# Recognition of a PrcB family protein by a nanobody

A phenylalanine sits on one strand of this site, among valines, glutamines and glutamates that offer both nonpolar surface and polar partners. It belongs to the target, a protease complex subunit of the PrcB family from Thermoactinomycetaceae. The binder was a 125-residue nanobody, and each trial was compared with the best design up to that point, the current lead. All structures and binding outcomes here came from computation, and none was measured.

Target sequence: MSSQRQRSFEPKFRIISLKEQKKLPLSVTEWVHERKTVRGVSEYRRNKYSYLMISLGSRPNPGYRLELVKVETGRKETAVFVEEKFPLPGRMYPQVVVYPYLLAEVRGPVQVCLIRPDQSVVPFS

Starting nanobody: QVQLQESGGGLVQAGGSLRLSCAASGGTSSIALMGWFRQAPGKEREFVAASLVFLGSAYYADSVRGRFTISRDNAKNTVYLEMNSLKPEDTAVYYCAAYLRNRGGDDDNDNSEFWGQGTQVTVSS

The predicted pose of the binder on its target:
């Protein structure tokens, strides 16, 4: 039985959970801390794959959240759809600045799309 | 750079059909997403439909879902909007939009979205 499992095919897009993020190299963790403060899509390239971060940037309270809606994988690219969730009306939130983000391992070209409340789909930026 | 030219607008009776076209020229290989927006007099521009260039996935505003179809001819770099069961509320100037691929990082200084001049659609009762 192998103590280290080698996969023949890795998915083109895989969310890295908070638990797994604790095990990432320090250089990646430092990059995440720096880049999560800036809204946008950031890539940290490795030999065979990249880390991809999708960040809302600074938000004034924890009611702001970034959610993955779906992933569509094709031969030429992967499209990743995200949605910003806003504070619920009438609910109280701690006044603590947050930096909502998603971190993923990606292989090949990725287009990140935002689904807006009016249902429009545009590139995330 | 990218230039968009809409055509196919006109006057049509309620319940009728029209097909809009939007031809893209210039650095079209960088386009990730094309779509349609519309603006009636005195109203905000609103989303109608969008299509991913390579995956072909289509997205629609609720107000047009089931009545409108977006499609694309990759060889001609042209996106179409087939509009059926037209209502007077669909009367607007329809604008084609094209969006360039995400480049990674925070390069916000480059123009990454392009608009056509618009084509008038008038639906009479």
């Amino acid at each position: 039985m192998s103590s280290q499992r080698q996969r023949s095919f890795e998915p083109k897009f895989r969310i890295i959970s908070l638990k797994e993020q604790k095990k990432l190299p320090l250089s990646v963790t430092e990059w995440v801390h720096e880049r999560k403060t800036v809204r946008g899509v950031s890539e940290y390239r490795r030999n065979k794959y990249s880390y991809l971060m999708i960040s809302l940037g600074s938000r004034p309270n924890p009611g702001y959240r970034l959610e993955l809606v779906k992933v569509e994988t094709g031969r030429k690219e992967t499209a990743v759809f995200v949605e910003e969730k806003f504070p619920l009306p009438g609910r109280m939130y701690p006044q603590v600045v947050v930096y909502p983000y998603l971190l993923a391992e990606v292989r090949g070209p990725v287009q990140v799309c935002l689904i807006r409340p009016d249902q429009s789909v545009v590139p995330f930026s | 750079q990218v230039q968009l030219q809409e055509s196919g607008g006109g006057l049509v009776q309620a319940g009728g059909s029209l097909r809009l076209s939007c031809a893209a020229s210039g650095g079209t290989s960088s386009i990730a997403l094309m779509g349609w927006f519309r603006q009636a007099p005195g109203k905000e521009r609103e989303f109608v439909a969008a299509s991913l260039v390579f995956l072909g996935s289509a997205y629609y505003a609720d107000s047009v879902r089931g009545r409108f179809t977006i499609s694309r001819d990759n060889a001609k770099n042209t996106v179409y909007l087939e509009m059926n069961s037209l209502k007077p509320e669909d009367t607007a100037v329809y604008y084609c939009a094209a969006y360039l691929r995400n480049r990674g990082g925070d390069d916000d200084n480059d123009n990454s979205e392009f608009w056509g001049q618009g084509t008038q659609v008038t639906v009479s009762s």

Residues are numbered sequentially along each chain, not by an antibody scheme.

## The middle of CDR3

The first trial made N102S in CDR3. The starting design had no reliable pose, so no partner could be assigned to its Asn102. The variant scored below the start. It too lacked a dependable pose, leaving the difference unexplained.

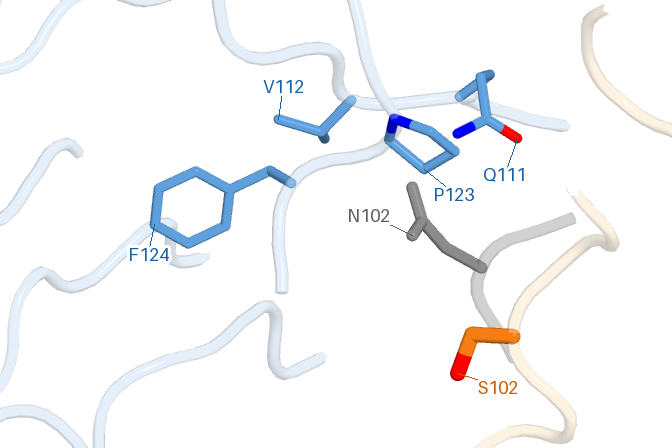
N102S near target Gln111, Val112 and Phe124, with the old side chain gray, the new one orange and target residues blue. Dashes in these pictures mark polar contacts in a single prediction; some don't hold up in repeat predictions, and the text doesn't count them.

G104K replaced a nearby glycine, likewise without assignable contacts. Predicted binding was improved, and the variant became the current lead. Lys104 formed a salt bridge with the target's Glu43, and this charge pairing may have helped the loop settle in one place.

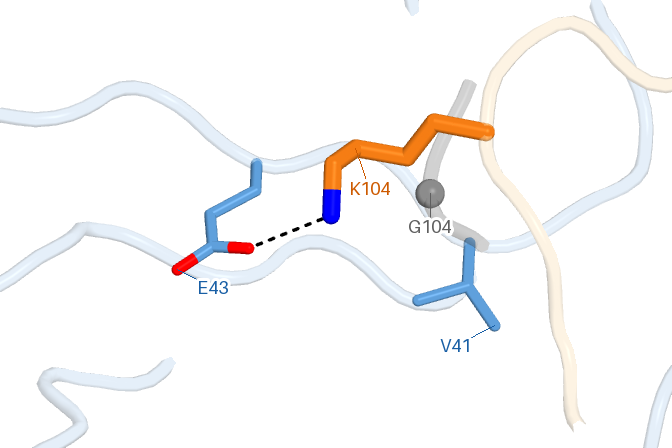
G104K with target Val41 and Glu43.

## CDR3 and CDR2 along the target's strands

Y99H altered a CDR3 tyrosine that rested against target Val122 and Pro123. It underperformed in silico. His99 kept the same partners, while binder Leu33 gained contact with target Pro123 and binder Leu55 lost target Glu72. A smaller, more polar ring may have covered this nonpolar patch less well.

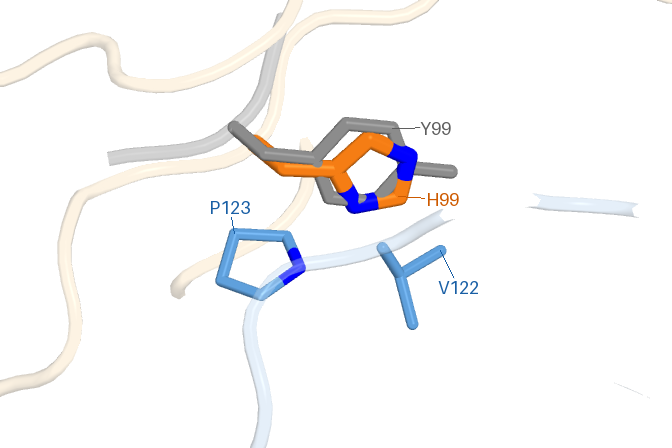
Y99H with target Val122 and Pro123.

In CDR2, S57R replaced a serine hydrogen-bonded to target Glu72. The variant was a far poorer predicted binder, and no reliable pose emerged. Although arginine complements glutamate in charge, its long side chain probably could not fit where a small hydroxyl had served.

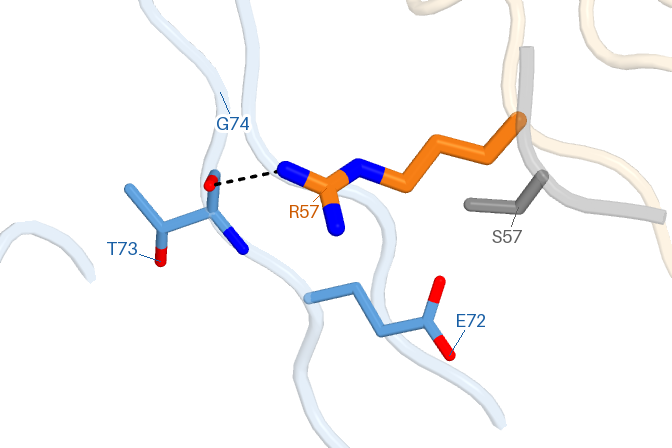
S57R with target Glu72, Thr73 and Gly74.

N102S was then tried on the current lead, where Asn102 hydrogen-bonded to target Gln111 and to the backbone of Val112 and Phe124. The mutation was predicted to impair binding. Ser102 only grazed the target's Phe124 and Ser125. An asparagine amide can donate and accept hydrogen bonds simultaneously, and the shorter serine apparently could not span the same partners.

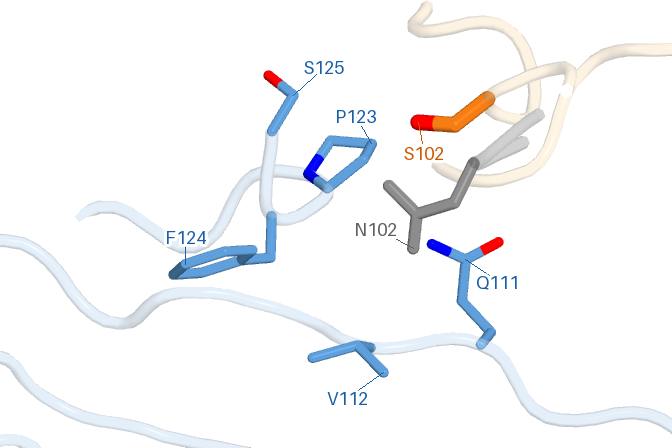
N102S with target Gln111, Val112, Phe124 and Ser125.

Next door, R101S changed an arginine that formed a salt bridge with target Glu77. Predicted binding was reduced. The pose became uncertain, suggesting that the long, positive side chain had helped hold CDR3 in position.

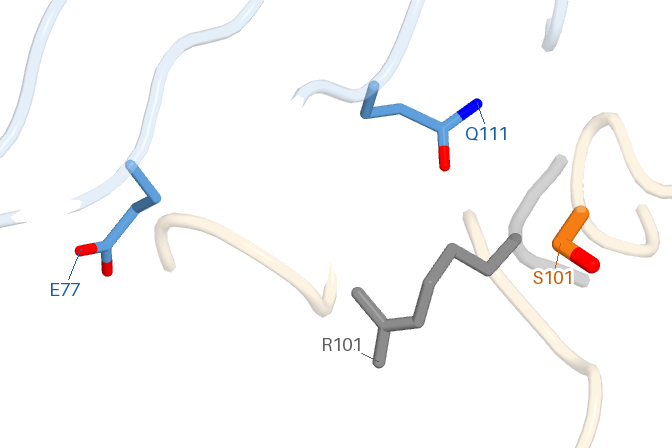
R101S with target Glu77 and Gln111.

## The strand from Val41 to Glu43

G105N gave a side chain to a CDR3 glycine that had no persistent contact with the target. The variant outperformed the current lead in silico and replaced it. Asn105 made a backbone-to-backbone hydrogen bond with target Val41, lay against Ser42 and Glu43, and hydrogen-bonded to the Glu43 backbone. Binder Lys104 also gained packing with the target's Val41 and Leu52 and a hydrogen bond to its Val110 backbone. Exchanging flexible glycine for a compact amide plausibly seated this whole stretch along the strand.

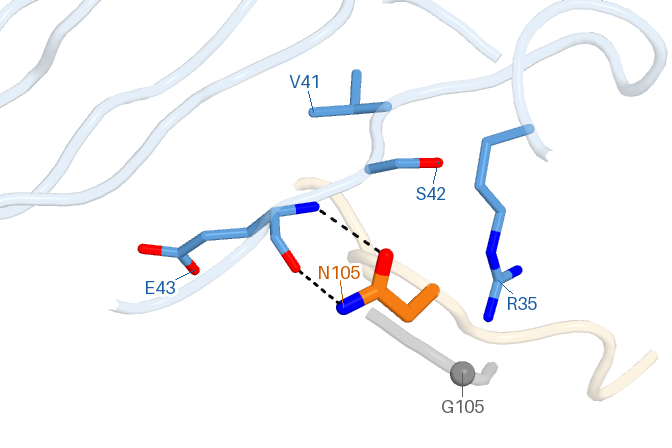
G105N with target Val41, Ser42 and Glu43, the old binder overlaid on the new pose.

Y99S+N105Y changed both that asparagine and the tyrosine lying on target Val122 and Pro123. It scored far below the current lead and could not be placed with confidence. Losing a ring at one site or crowding the strand at the other could have been responsible, but the trial did not separate them.

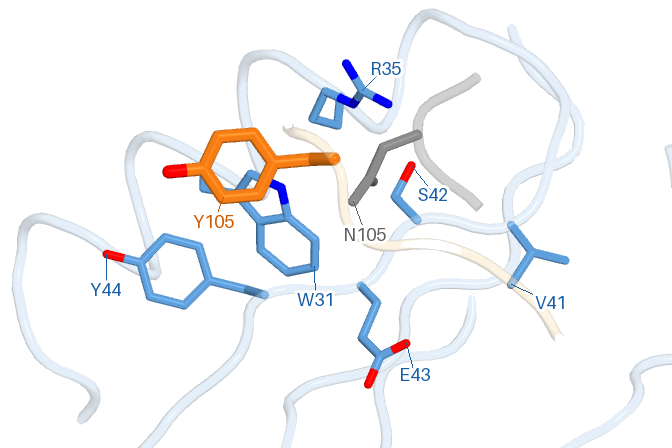
N105Y with target Arg35, Val41, Ser42 and Glu43.

## The surface from Phe81 to Pro123

L52P+Y99F combined a change at the binder's Leu52, in CDR2, with removal of the Tyr99 hydroxyl. The leucine had lightly brushed target Glu72, Ala79, Phe81 and Cys113, while the tyrosine met Val122 and Pro123. Predicted binding was greatly reduced, and no trustworthy pose remained. Proline restricts the backbone and lacks an amide hydrogen, so it may have distorted CDR2, although a role for the missing hydroxyl could not be excluded.

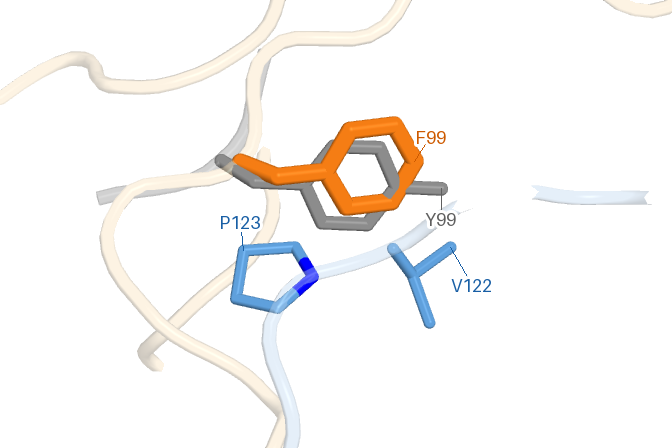
Y99F with target Val122 and Pro123, the variant overlaid on the earlier design's pose.

Y59W enlarged a CDR2 tyrosine that hydrogen-bonded to target Glu72 and packed against Phe81 and Val121. The result was a poorer predicted binder. Trp59 kept that packing and reached target Lys70 and Ile115, but the bond to Glu72 disappeared, as did binder Asn102's contacts with Val112 and the Phe124 backbone. The added surface seemingly did not repay the lost hydrogen bonds.

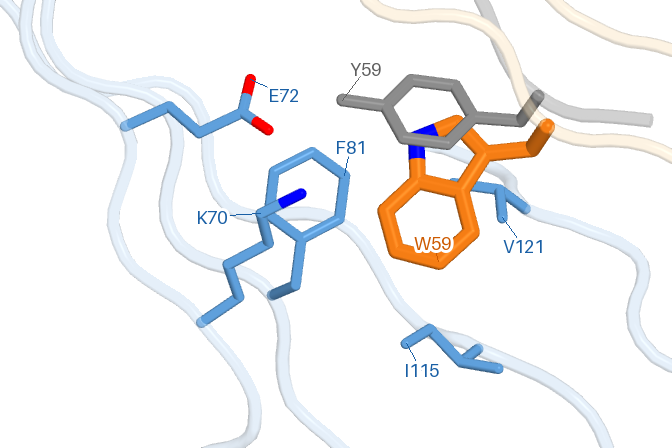
Y59W with target Lys70, Glu72, Phe81, Ile115 and Val121.

L33I+D110G changed a CDR1 leucine that touched target Val121 and a CDR3 aspartate with no lasting target contact. This variant scored far above the current lead, and both mutations were carried forward. Ile33 lay across target Val121, Val122 and Pro123, while Gly110 still had no steady partner. The branched isoleucine may have fitted the nonpolar stretch more closely, and glycine may have relaxed the loop or removed an unhelpful charge. Neither mutation was tested alone.

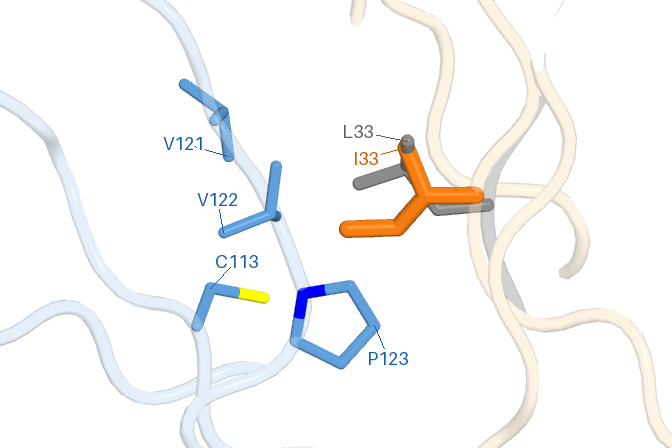
L33I with target Cys113, Val121, Val122 and Pro123.

## The glutamates Glu72 and Glu77 and the neighboring loops

F54S+L55T made adjacent CDR2 residues smaller and more polar. Phe54 had rested on target Glu77, and Leu55 on Glu72, Glu77 and Ala79. The pair was predicted to impair binding. Ser54 stayed against Glu77 and added a hydrogen bond to it, but Thr55 only skimmed Glu72 and Ala79, and binder Asn105 lost its packing on target Glu43. Glutamates have nonpolar stems, and covering these may have mattered more than the new bond.

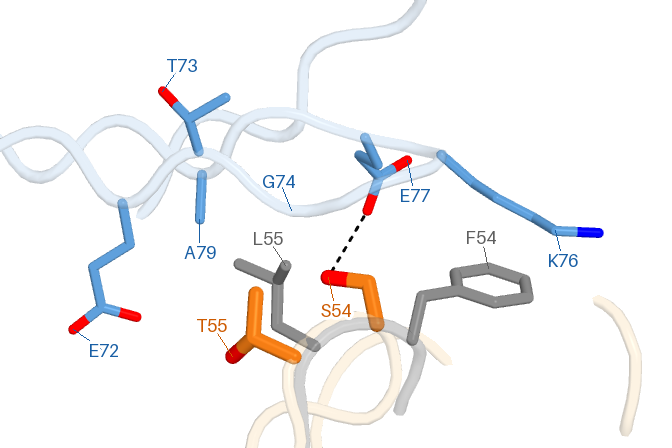
F54S+L55T with target Glu72, Glu77 and Ala79.

R103E reversed the charge of a CDR3 arginine that made only glancing contact with target Val41. The variant underperformed in silico. Glu103 settled against target Ser125, while binder Ala32 lost target Gln111 and binder Asn102 lost its hydrogen bonds to Gln111 and the Val112 backbone. The cost therefore seemed indirect, arising through disturbed neighbors.

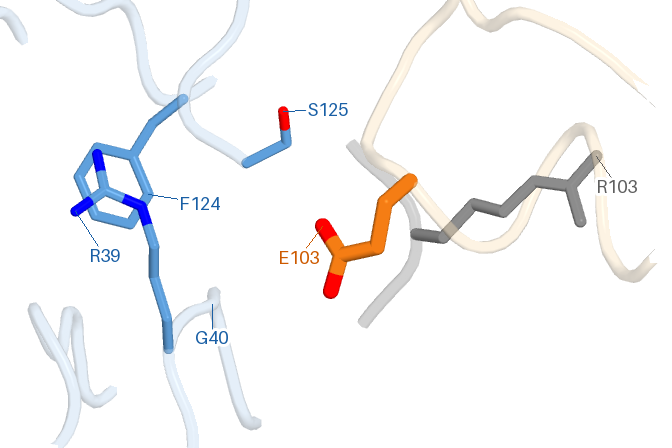
R103E with target Arg39, Phe124 and Ser125, the old binder overlaid on the new pose.

Y59W+N111P revisited the tyrosine that met target Glu72, Phe81 and Val121, and also changed the binder's Asn111, a CDR3 residue with no steady contact. Predicted binding was essentially unchanged, and the current lead was retained. Trp59 again traded the Glu72 bond for packing on Lys70 and Ile115, and Pro111 found no stable partner. Binder Leu52 gained target Cys113, but the links from Ala32 and Asn102 to target Gln111, and from Asn102 to the Val112 backbone, were lost. Proline may have offset a cost of tryptophan, but the lead had also changed since Y59W was tried alone.

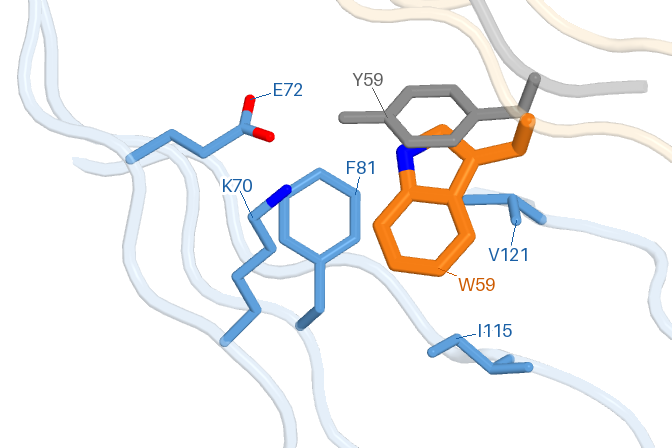
Y59W with target Lys70, Glu72, Phe81, Ile115 and Val121.

R101I put a nonpolar side chain in place of the arginine paired with target Glu77. Predicted binding fell sharply. Ile101 made no lasting contact, the pose shifted, and binder Ala32 and Asn102 lost their links to target Gln111, with Asn102 also losing its bond to the Val112 backbone. Together with the serine variant, this suggested that the salt bridge helped align the surrounding interface.

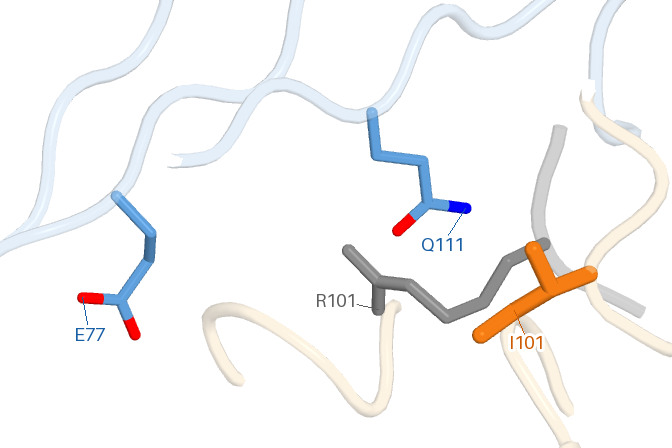
R101I with target Glu77 and Gln111.

## The assembled interface

The best design carried L33I+G104K+G105N+D110G. It was a far better predicted binder than the start and had a confidently modelled interface.

Final nanobody: QVQLQESGGGLVQAGGSLRLSCAASGGTSSIAIMGWFRQAPGKEREFVAASLVFLGSAYYADSVRGRFTISRDNAKNTVYLEMNSLKPEDTAVYYCAAYLRNRKNDDDNGNSEFWGQGTQVTVSS

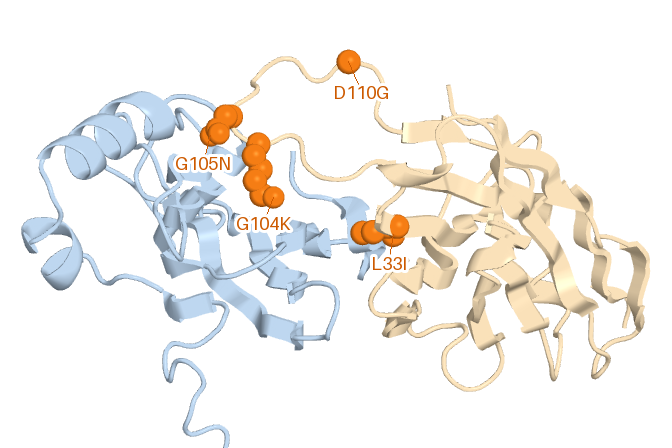
The final complex, with the target pale blue, the binder pale orange and side chains that differ from the start as orange spheres.

The predictions favored a binder that combined nonpolar cover with well-placed polar groups. The target's stretch from Val121 to Pro123 was covered by binder Ile33 and Tyr99, and its Phe81 by binder Leu52 and Tyr59. Framework residues Phe37, Phe47 and Asp62 met the target around Gln119 and Ser120, though none was varied.

Target Glu72 suited hydroxyls from binder Ser57 and Tyr59, with bulky nonpolar residues at 54 and 55 alongside. Target Glu77 favored arginine at binder position 101, and the pocket beside Glu43 favored lysine over glycine at 104. Asparagines at binder positions 102 and 105 supplied hydrogen bonds to exposed target backbone.

The predictions argued against arginine at binder position 57, histidine at 99, uncharged replacements at 101, serine at 102 and glutamate at 103, and showed no advantage for tryptophan at 59. Proline at 52, smaller polar residues at 54 and 55, serine or phenylalanine at 99 and tyrosine at 105 also warranted caution, although each was tested only as part of a pair.